The target was a DUF2493 domain-containing protein from Actinomycetes, possibly a single domain of it.

Target sequence: MRVLITGSRHWTDRATIRDAITAATRAVPASEVTIVHGDCPYGGADLIAADVATELGMRVEAHPADWKRLGKAAGPHRNQLMVDRGADVCLAFPEQGSRGTWDCVRRARTAGIPVTVN

Starting minibinder sequence: GDDEPISEAEFAELRRRLLRDPGFRSMLEALRRTLREYRARGLSLEDAAEAFGSEYMSRMTADQRRYFRYGYRNDPMRFFERVLAAQ

Co-folded model of the target and the binder:
Amino acid sequence: MRVLITGSRHWTDRATIRDAITAATRAVPASEVTIVHGDCPYGGADLIAADVATELGMRVEAHPADWKRLGKAAGPHRNQLMVDRGADVCLAFPEQGSRGTWDCVRRARTAGIPVTVN
Amino acid sequence: GDDEPISEAEFAELRRRLLRDPGFRSMLEALRRTLREYRARGLSLEDAAEAFGSEYMSRMTADQRRYFRYGYRNDPMRFFERVLAAQ
């Protein structure tokens, strides 16, 4: 099962992320779950979700943006790449001004991936 | 990861200690250069910070990661101004 994480670089509420992951994955063994995230180097929802996944015995798949090659297109291109690889569900953790999170949500919905917004 | 919150006093002390390290000073210069490049091209400084972090964060010590993460996450515009103003 593939769970796409998108969210604010400033997200701090670990419990909300843990509860969302647990609820979405309770029917699947943790070892068969992959948490897919954008690997924001400053943390936030991406790295909290990765840390929660490790704690729960889940797999982690990181997708850092290619800033050197793509410049300002790197963020949107990474969002599309993650969506194109496919996911069974998207869990979104937006905050005010989270344009990248809402861009990823829009792409996921267009691809037919169900989205839970927290 | 070293994501624990720190106080402004702890952040200032962390910066003072890290500035003794040439590798840390080189990373600050790299961030400053990236911020200047993105600004000159009309690109966002938040994207510049992410580009810098994507290249350097995996090579940082725990204390270096705490510094850059706290500075950016706490008040990104003030952090960028501090980095751009430094020599």

All structures and binding outcomes here were computed predictions, not measurements.

## Design 1

Arg69Ile and Arg73Trp replaced two positive charges in binder helix 4 with hydrophobic groups. The starting binder had no reliable modeled placement on the target, so its residues had no known partners. With these mutations, predicted binding appeared diminished. The variant also lacked a reliable placement, and the start remained the best design so far.

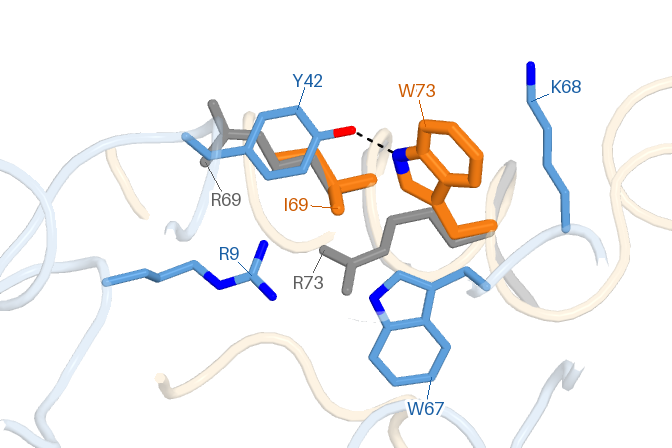
Arg69Ile and Arg73Trp near target Arg9, Tyr42, Trp67 and Lys68, with the old binder overlaid on the new pose (old side chains gray, new orange, target blue). Only one of the repeated predictions is pictured each time, with dashes for its possible hydrogen bonds; the description keeps to bonds found in a majority of the models.

## Design 2

Tyr38Gly removed an aromatic ring from binder helix 2, and Arg73Gln a charge from helix 4. The pair likely disfavored complex formation, according to the prediction, and was dropped. No trustworthy contacts emerged, though glycine can destabilize a helix.

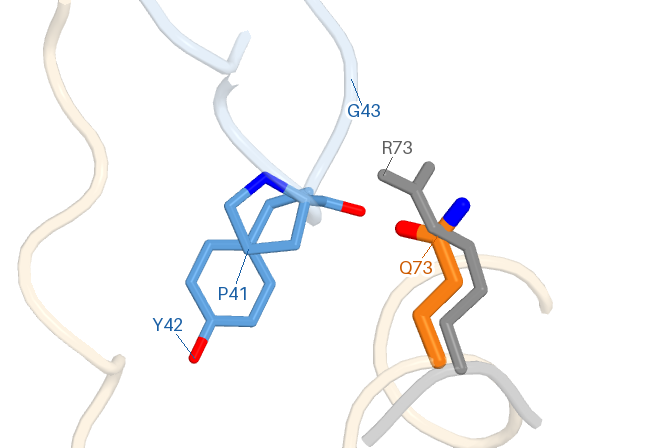
Arg73Gln near target Pro41, Tyr42 and Gly43, with the old binder overlaid.

## Design 3

Glu50Val exchanged an acid in binder helix 3 for a small, branched hydrophobic residue. Applied to the starting binder, it was predicted to be detrimental and was discarded. The binding mode stayed unresolved, leaving the cause open.

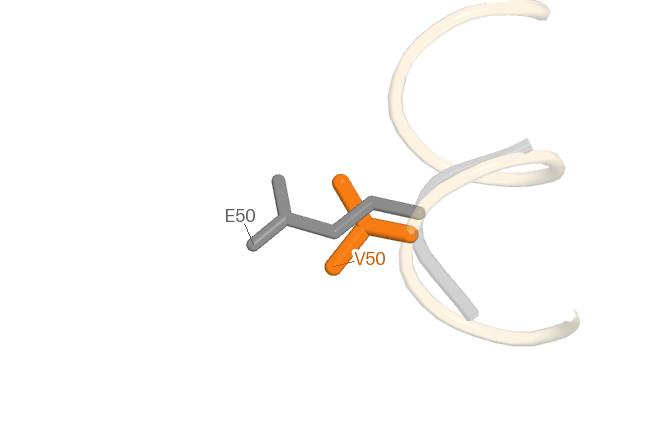
Glu50Val with the old binder overlaid and no target residue close enough to draw.

## Design 4

Phe68His put a smaller, more polar ring in binder helix 4. The bottom line was poorer predicted binding, so phenylalanine stayed. There were no dependable contacts to explain why.

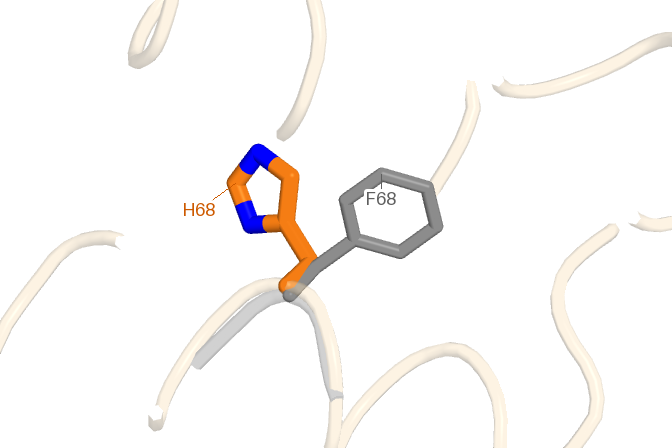
Phe68His with the old binder overlaid and no target residue nearby.

## Design 5

The binder was changed by Glu50Tyr and Glu55Asp, making one helix 3 acid aromatic and shortening another. What followed for predicted binding was impairment, and neither was kept. The docking remained uncertain.

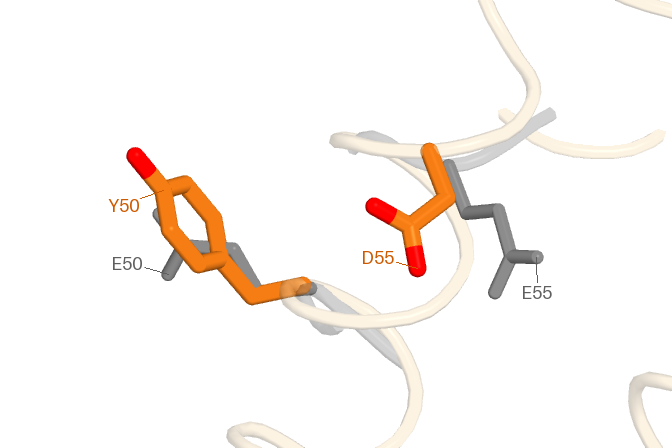
Glu50Tyr and Glu55Asp with the old binder overlaid and no target residue nearby.

## Design 6

Leu43Lys added a charge to a binder loop, alongside Glu50Thr and Phe52Tyr in helix 3 and Arg73His in helix 4. So mutated, the binder was expected to bind less strongly than the start. All were discarded, and no single cause could be identified.

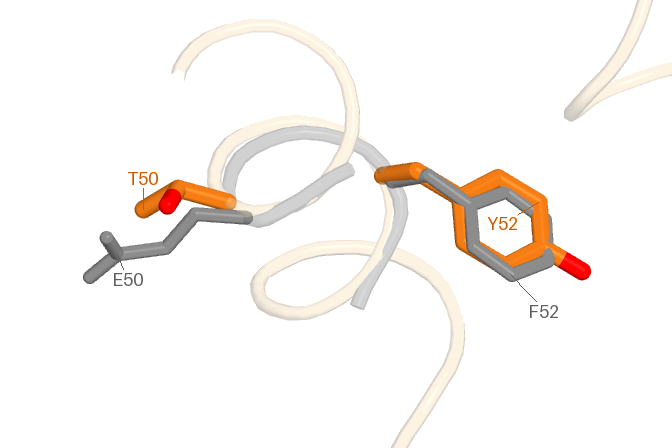
Glu50Thr and Phe52Tyr with the old binder overlaid and no target residue nearby.

## Design 7

Glu46Tyr traded an acid early in binder helix 3 for an aromatic ring. In its presence, modeled binding appeared weaker, so glutamate stayed. The ring found no partner that could be trusted.

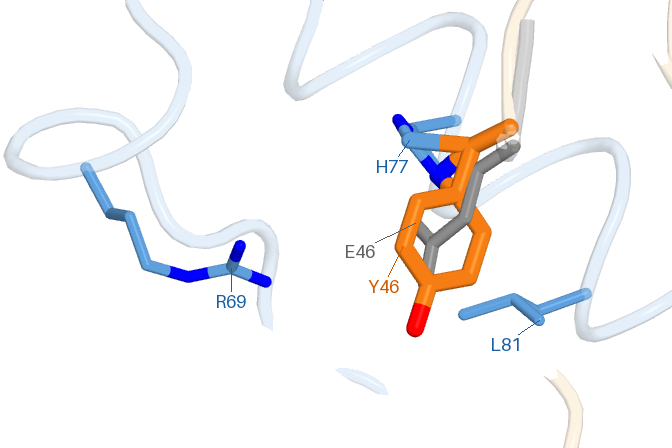
Glu46Tyr near the target's Arg69, His77 and Leu81, with the old binder overlaid.

## Design 8

Glu46Pro and Asp47Trp removed neighboring acids from binder helix 3. Together they were predicted to disfavor complex formation and were set aside. Without a credible pose, the effects of lost charge, proline's rigidity and tryptophan's bulk could not be separated.

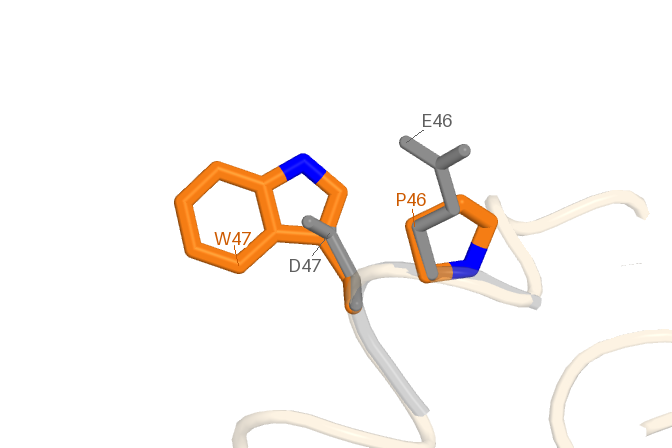
Glu46Pro and Asp47Trp with the old binder overlaid and no target residue nearby.

## Design 9

Glu46Gln and Arg69Gln turned opposite charges in binder helices 3 and 4 into neutral amides. They were predicted to be detrimental to binding, despite preserving the net charge, and were not kept. The interface remained undefined.

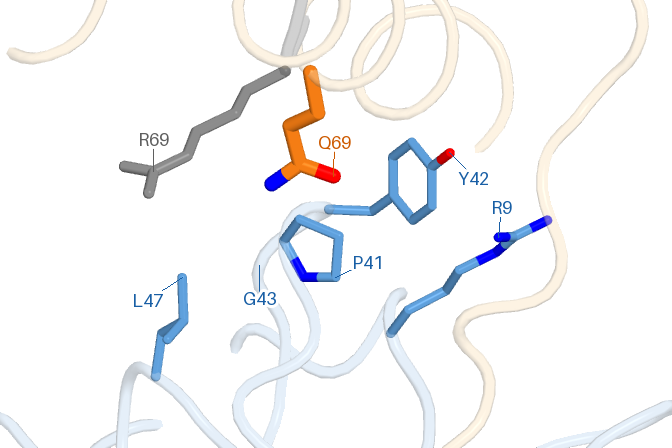
Arg69Gln near target Arg9, Pro41, Tyr42, Gly43 and Leu47.

## Design 10

Glu50Gln neutralized an acid while keeping its shape, and Met57Ala trimmed a hydrophobic side chain, both in binder helix 3. The computed result was poorer binding, and both were dropped. No convincing pose showed which loss mattered.

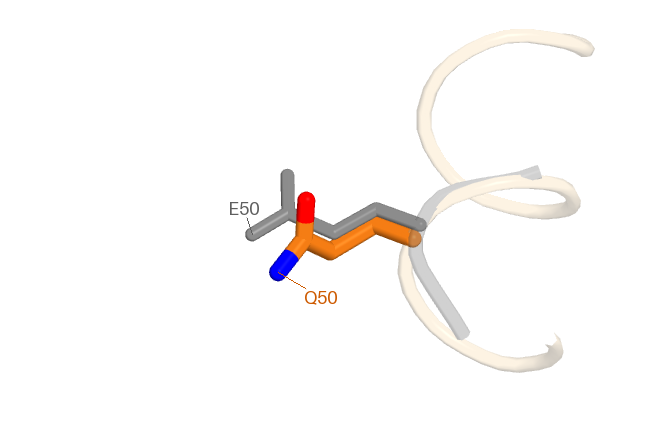
Glu50Gln with the old binder overlaid and no target residue nearby.

## Design 11

The binder received Ala49Lys, Phe52Tyr and Glu55Gly in helix 3, with Arg73Ala in helix 4. Predicted binding was impaired, so the start was retained. The variant had no settled placement, although glycine may have loosened the helix.

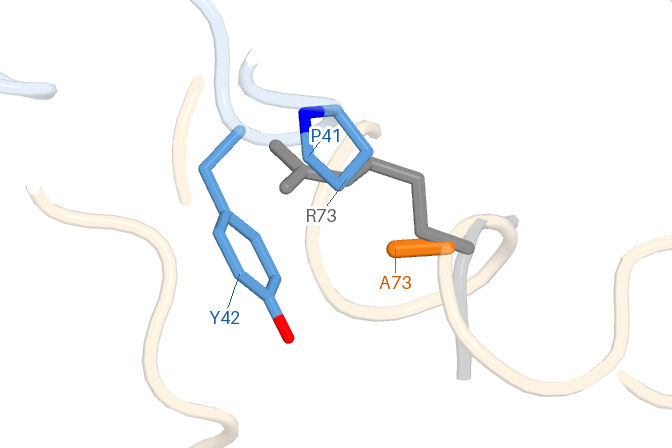
Arg73Ala near target Pro41 and Tyr42, with the old binder overlaid.

## Design 12

Glu50Arg reversed a charge in binder helix 3. With it, the binder was expected to hold the target less strongly, and it was discarded. Contacts were again uncertain, but every design replacing Glu50 had lost ground, hinting that the acid was useful.

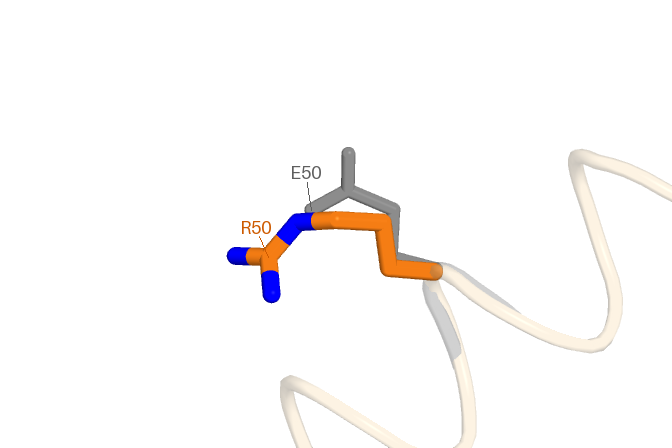
Glu50Arg with the old binder overlaid and no target residue nearby.

## Design 13

Asp47Ile and Gly53Phe added hydrophobic bulk to binder helix 3. In their presence, predicted binding appeared reduced, and neither was kept. The extra greasy surface produced no well-defined interface.

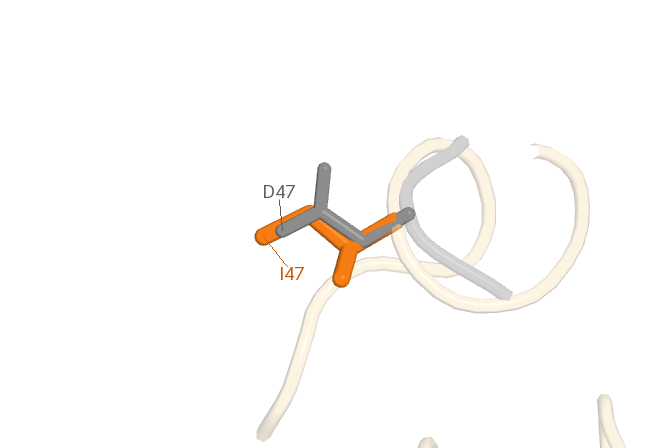
Asp47Ile with the old binder overlaid and no target residue nearby.

## Design 14

Glu46Asp, Asp47Asn and Ala51Val altered binder helix 3, while Arg69Glu reversed a charge in helix 4. The set likely disfavored the modeled complex, leaving the start as the best design so far. No firm contacts accounted for the result.

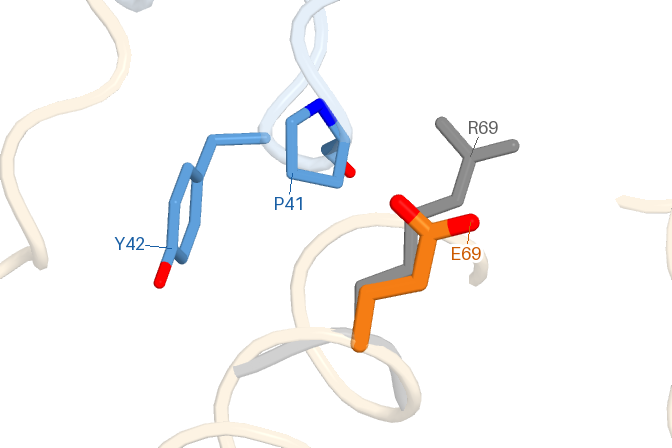
Arg69Glu near target Pro41 and Tyr42, with the old binder overlaid.

## Design 15

Arg41Gln removed a charge from binder helix 2, and Ser54Thr added a methyl group in helix 3. Neither old residue had a known partner. Applied to the start, the pair was predicted to be highly beneficial, giving a new best design so far.

The binder now adopted a credible pose. Its Thr54 rested against target Trp67, while Gln41 grazed target Gly71 and Lys72. Threonine's methyl group may have supplied a better surface for the indole ring, and removing arginine may have eased repulsion from Lys72. Neither mutation was tried alone, so neither could take the credit.

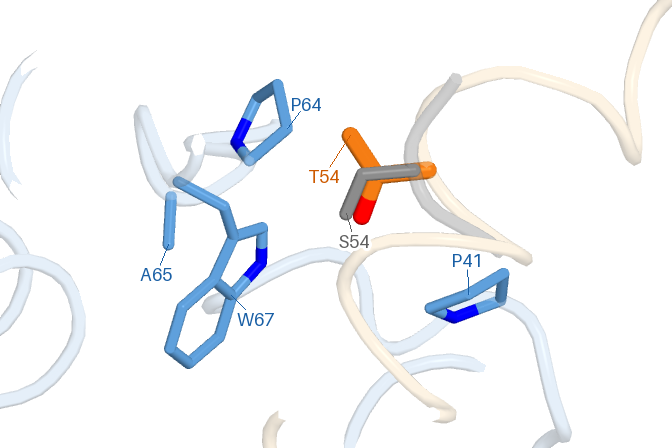
Ser54Thr near target Pro41, Pro64, Ala65 and Trp67.

## Design 16

Glu50Lys and Tyr72Leu came next. Binder Glu50 had formed salt bridges with target Arg9 and Arg78 and lain against Arg9, Pro41 and Trp67. Binder Tyr72, in helix 4, had touched target Arg9, His10 and Tyr42. The bottom line was far poorer predicted binding than for design 15, and both were dropped.

The defined pose disappeared. Lysine probably faced repulsion from the arginines that had held glutamate, consistent with the earlier losses at position 50. Leucine may also have been a poor substitute for a flat ring.

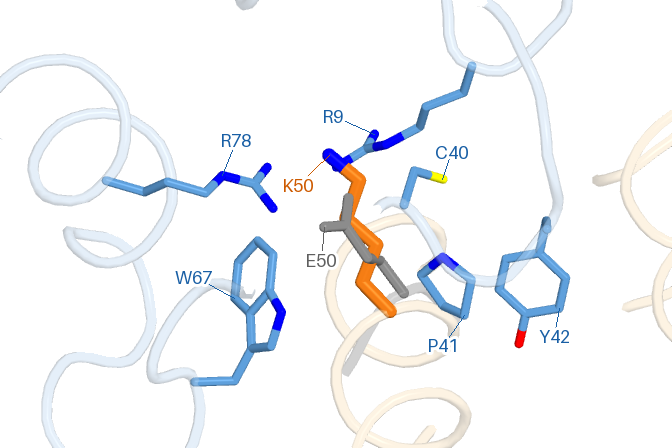
Glu50Lys near target Arg9, Pro41, Trp67 and Arg78, with the variant overlaid on the earlier pose.

## Design 17

The binder was changed by Asp47Tyr, Phe68Leu, Pro76Val and Phe80Asn. Asp47 had formed a salt bridge with target Arg9 and leaned on Trp67, while Phe68 had only brushed target Tyr42. In helix 5, Pro76 had rested on target His10 and Phe80 on Tyr42. What followed was a large impairment of predicted binding, so design 15 stood.

The variant could no longer be placed reliably. Losing a charge pair while reshaping several packing surfaces plausibly explained this, though the individual costs were unknown.

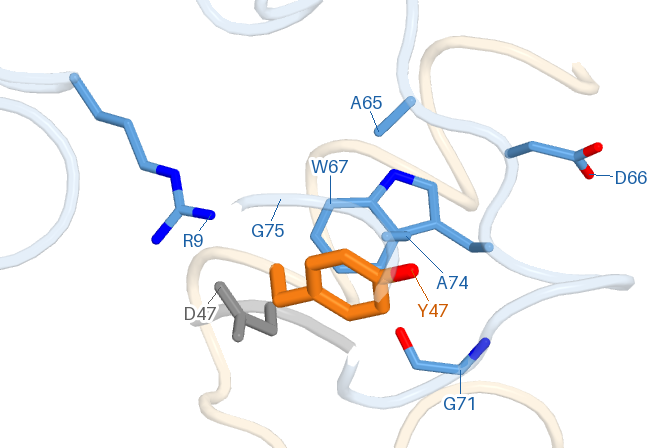
Asp47Tyr near target Arg9, Asp66 and Trp67, with the variant overlaid on the earlier pose.

## Design 18

Tyr72Phe removed the hydroxyl from the binder ring that lay against target Arg9, His10 and Tyr42. With this mutation, the binder was expected to bind more strongly, and it became the best design so far.

Phe72 kept the same partners. Elsewhere, binder Glu46 gained packing against target His10, while binder Phe80 lost its contact with Tyr42. The ring apparently did the useful work, and the hydroxyl may have crowded the site or been costly to strip of water.

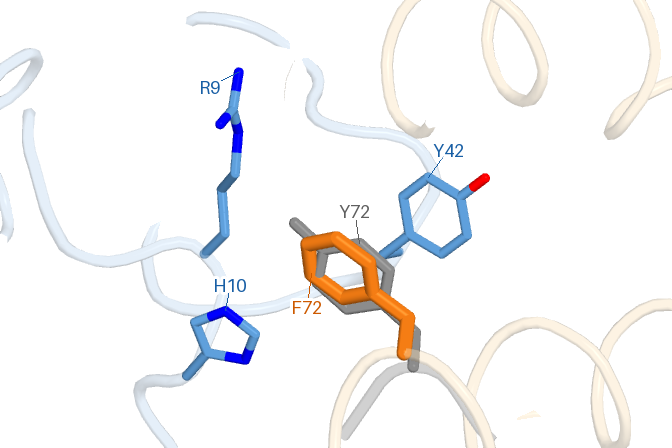
Tyr72Phe near target Arg9, His10 and Tyr42.

## Design 19

Ala30Ile and Leu31Ala in binder helix 2 were combined with Ser44Thr in a loop and Val83Ile in helix 5. None of the old residues had touched the target consistently. In the presence of these mutations, predicted binding appeared enhanced over design 18, and all were kept.

The new residues made no lasting target contacts either. However, hydrogen bonds appeared from the binder's Gly53 backbone to target Tyr42 and from Thr54 to target Trp67. Binder Phe80 regained Tyr42, while Glu46 lost its packing against His10. The mutations may have acted indirectly, by adjusting how the binder's helices sat together.

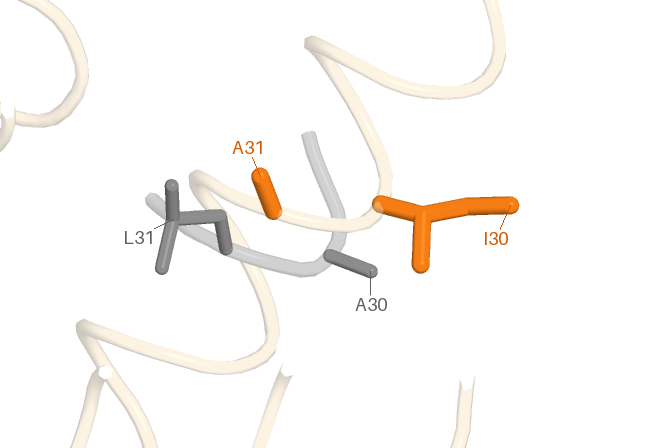
Ala30Ile and Leu31Ala with no target residue nearby.

## What the predictions favored

Design 19 was the best overall, with a confidently modeled interface and far better predicted binding than the start. It carried Ala30Ile, Leu31Ala, Arg41Gln, Ser44Thr, Ser54Thr, Tyr72Phe and Val83Ile.

Final sequence: GDDEPISEAEFAELRRRLLRDPGFRSMLEIARRTLREYRAQGLTLEDAAEAFGTEYMSRMTADQRRYFRYGFRNDPMRFFERILAAQ

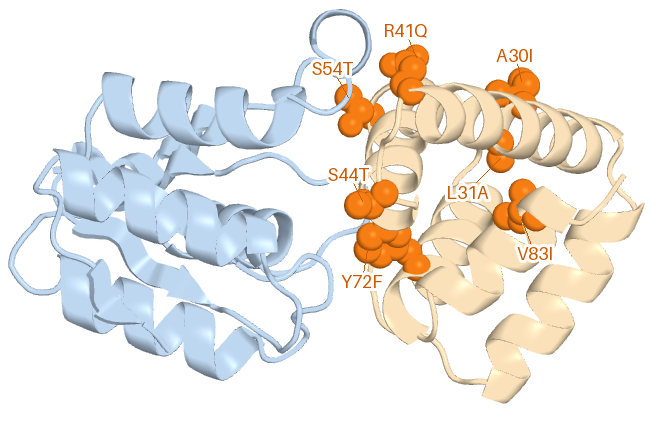
The final complex, with the target pale blue, the binder pale orange and side chains that differ from the start as orange spheres.

The predictions favored acids along binder helix 3 facing the target's positive charges. Glu46, Asp47 and Glu50 all paired with target Arg9, Glu50 also reached Arg78, and Glu55 paired with Lys68. Glu46 also hydrogen-bonded to target His10.

They also favored close packing around the target's aromatic rings. Target Trp67 was surrounded by binder Tyr38, Leu43, Asp47, Glu50, Ala51 and Thr54, whose side chain offered both packing and a hydrogen bond. Target Tyr42 took backbone hydrogen bonds from binder Ala49 and Gly53 and packed with Met57, Arg69, Phe72 and Phe80. Binder Arg69 also hydrogen-bonded to the backbone of target Pro41, and Pro76 rested on His10. At position 72, phenylalanine was preferred to tyrosine.

The changes to avoid were removing or reversing the helix 3 acids, replacing Arg69, and giving up the aromatic rings at the interface. Much of that evidence came from combined mutations or uncertain poses, so it supported the overall pattern more firmly than any single position.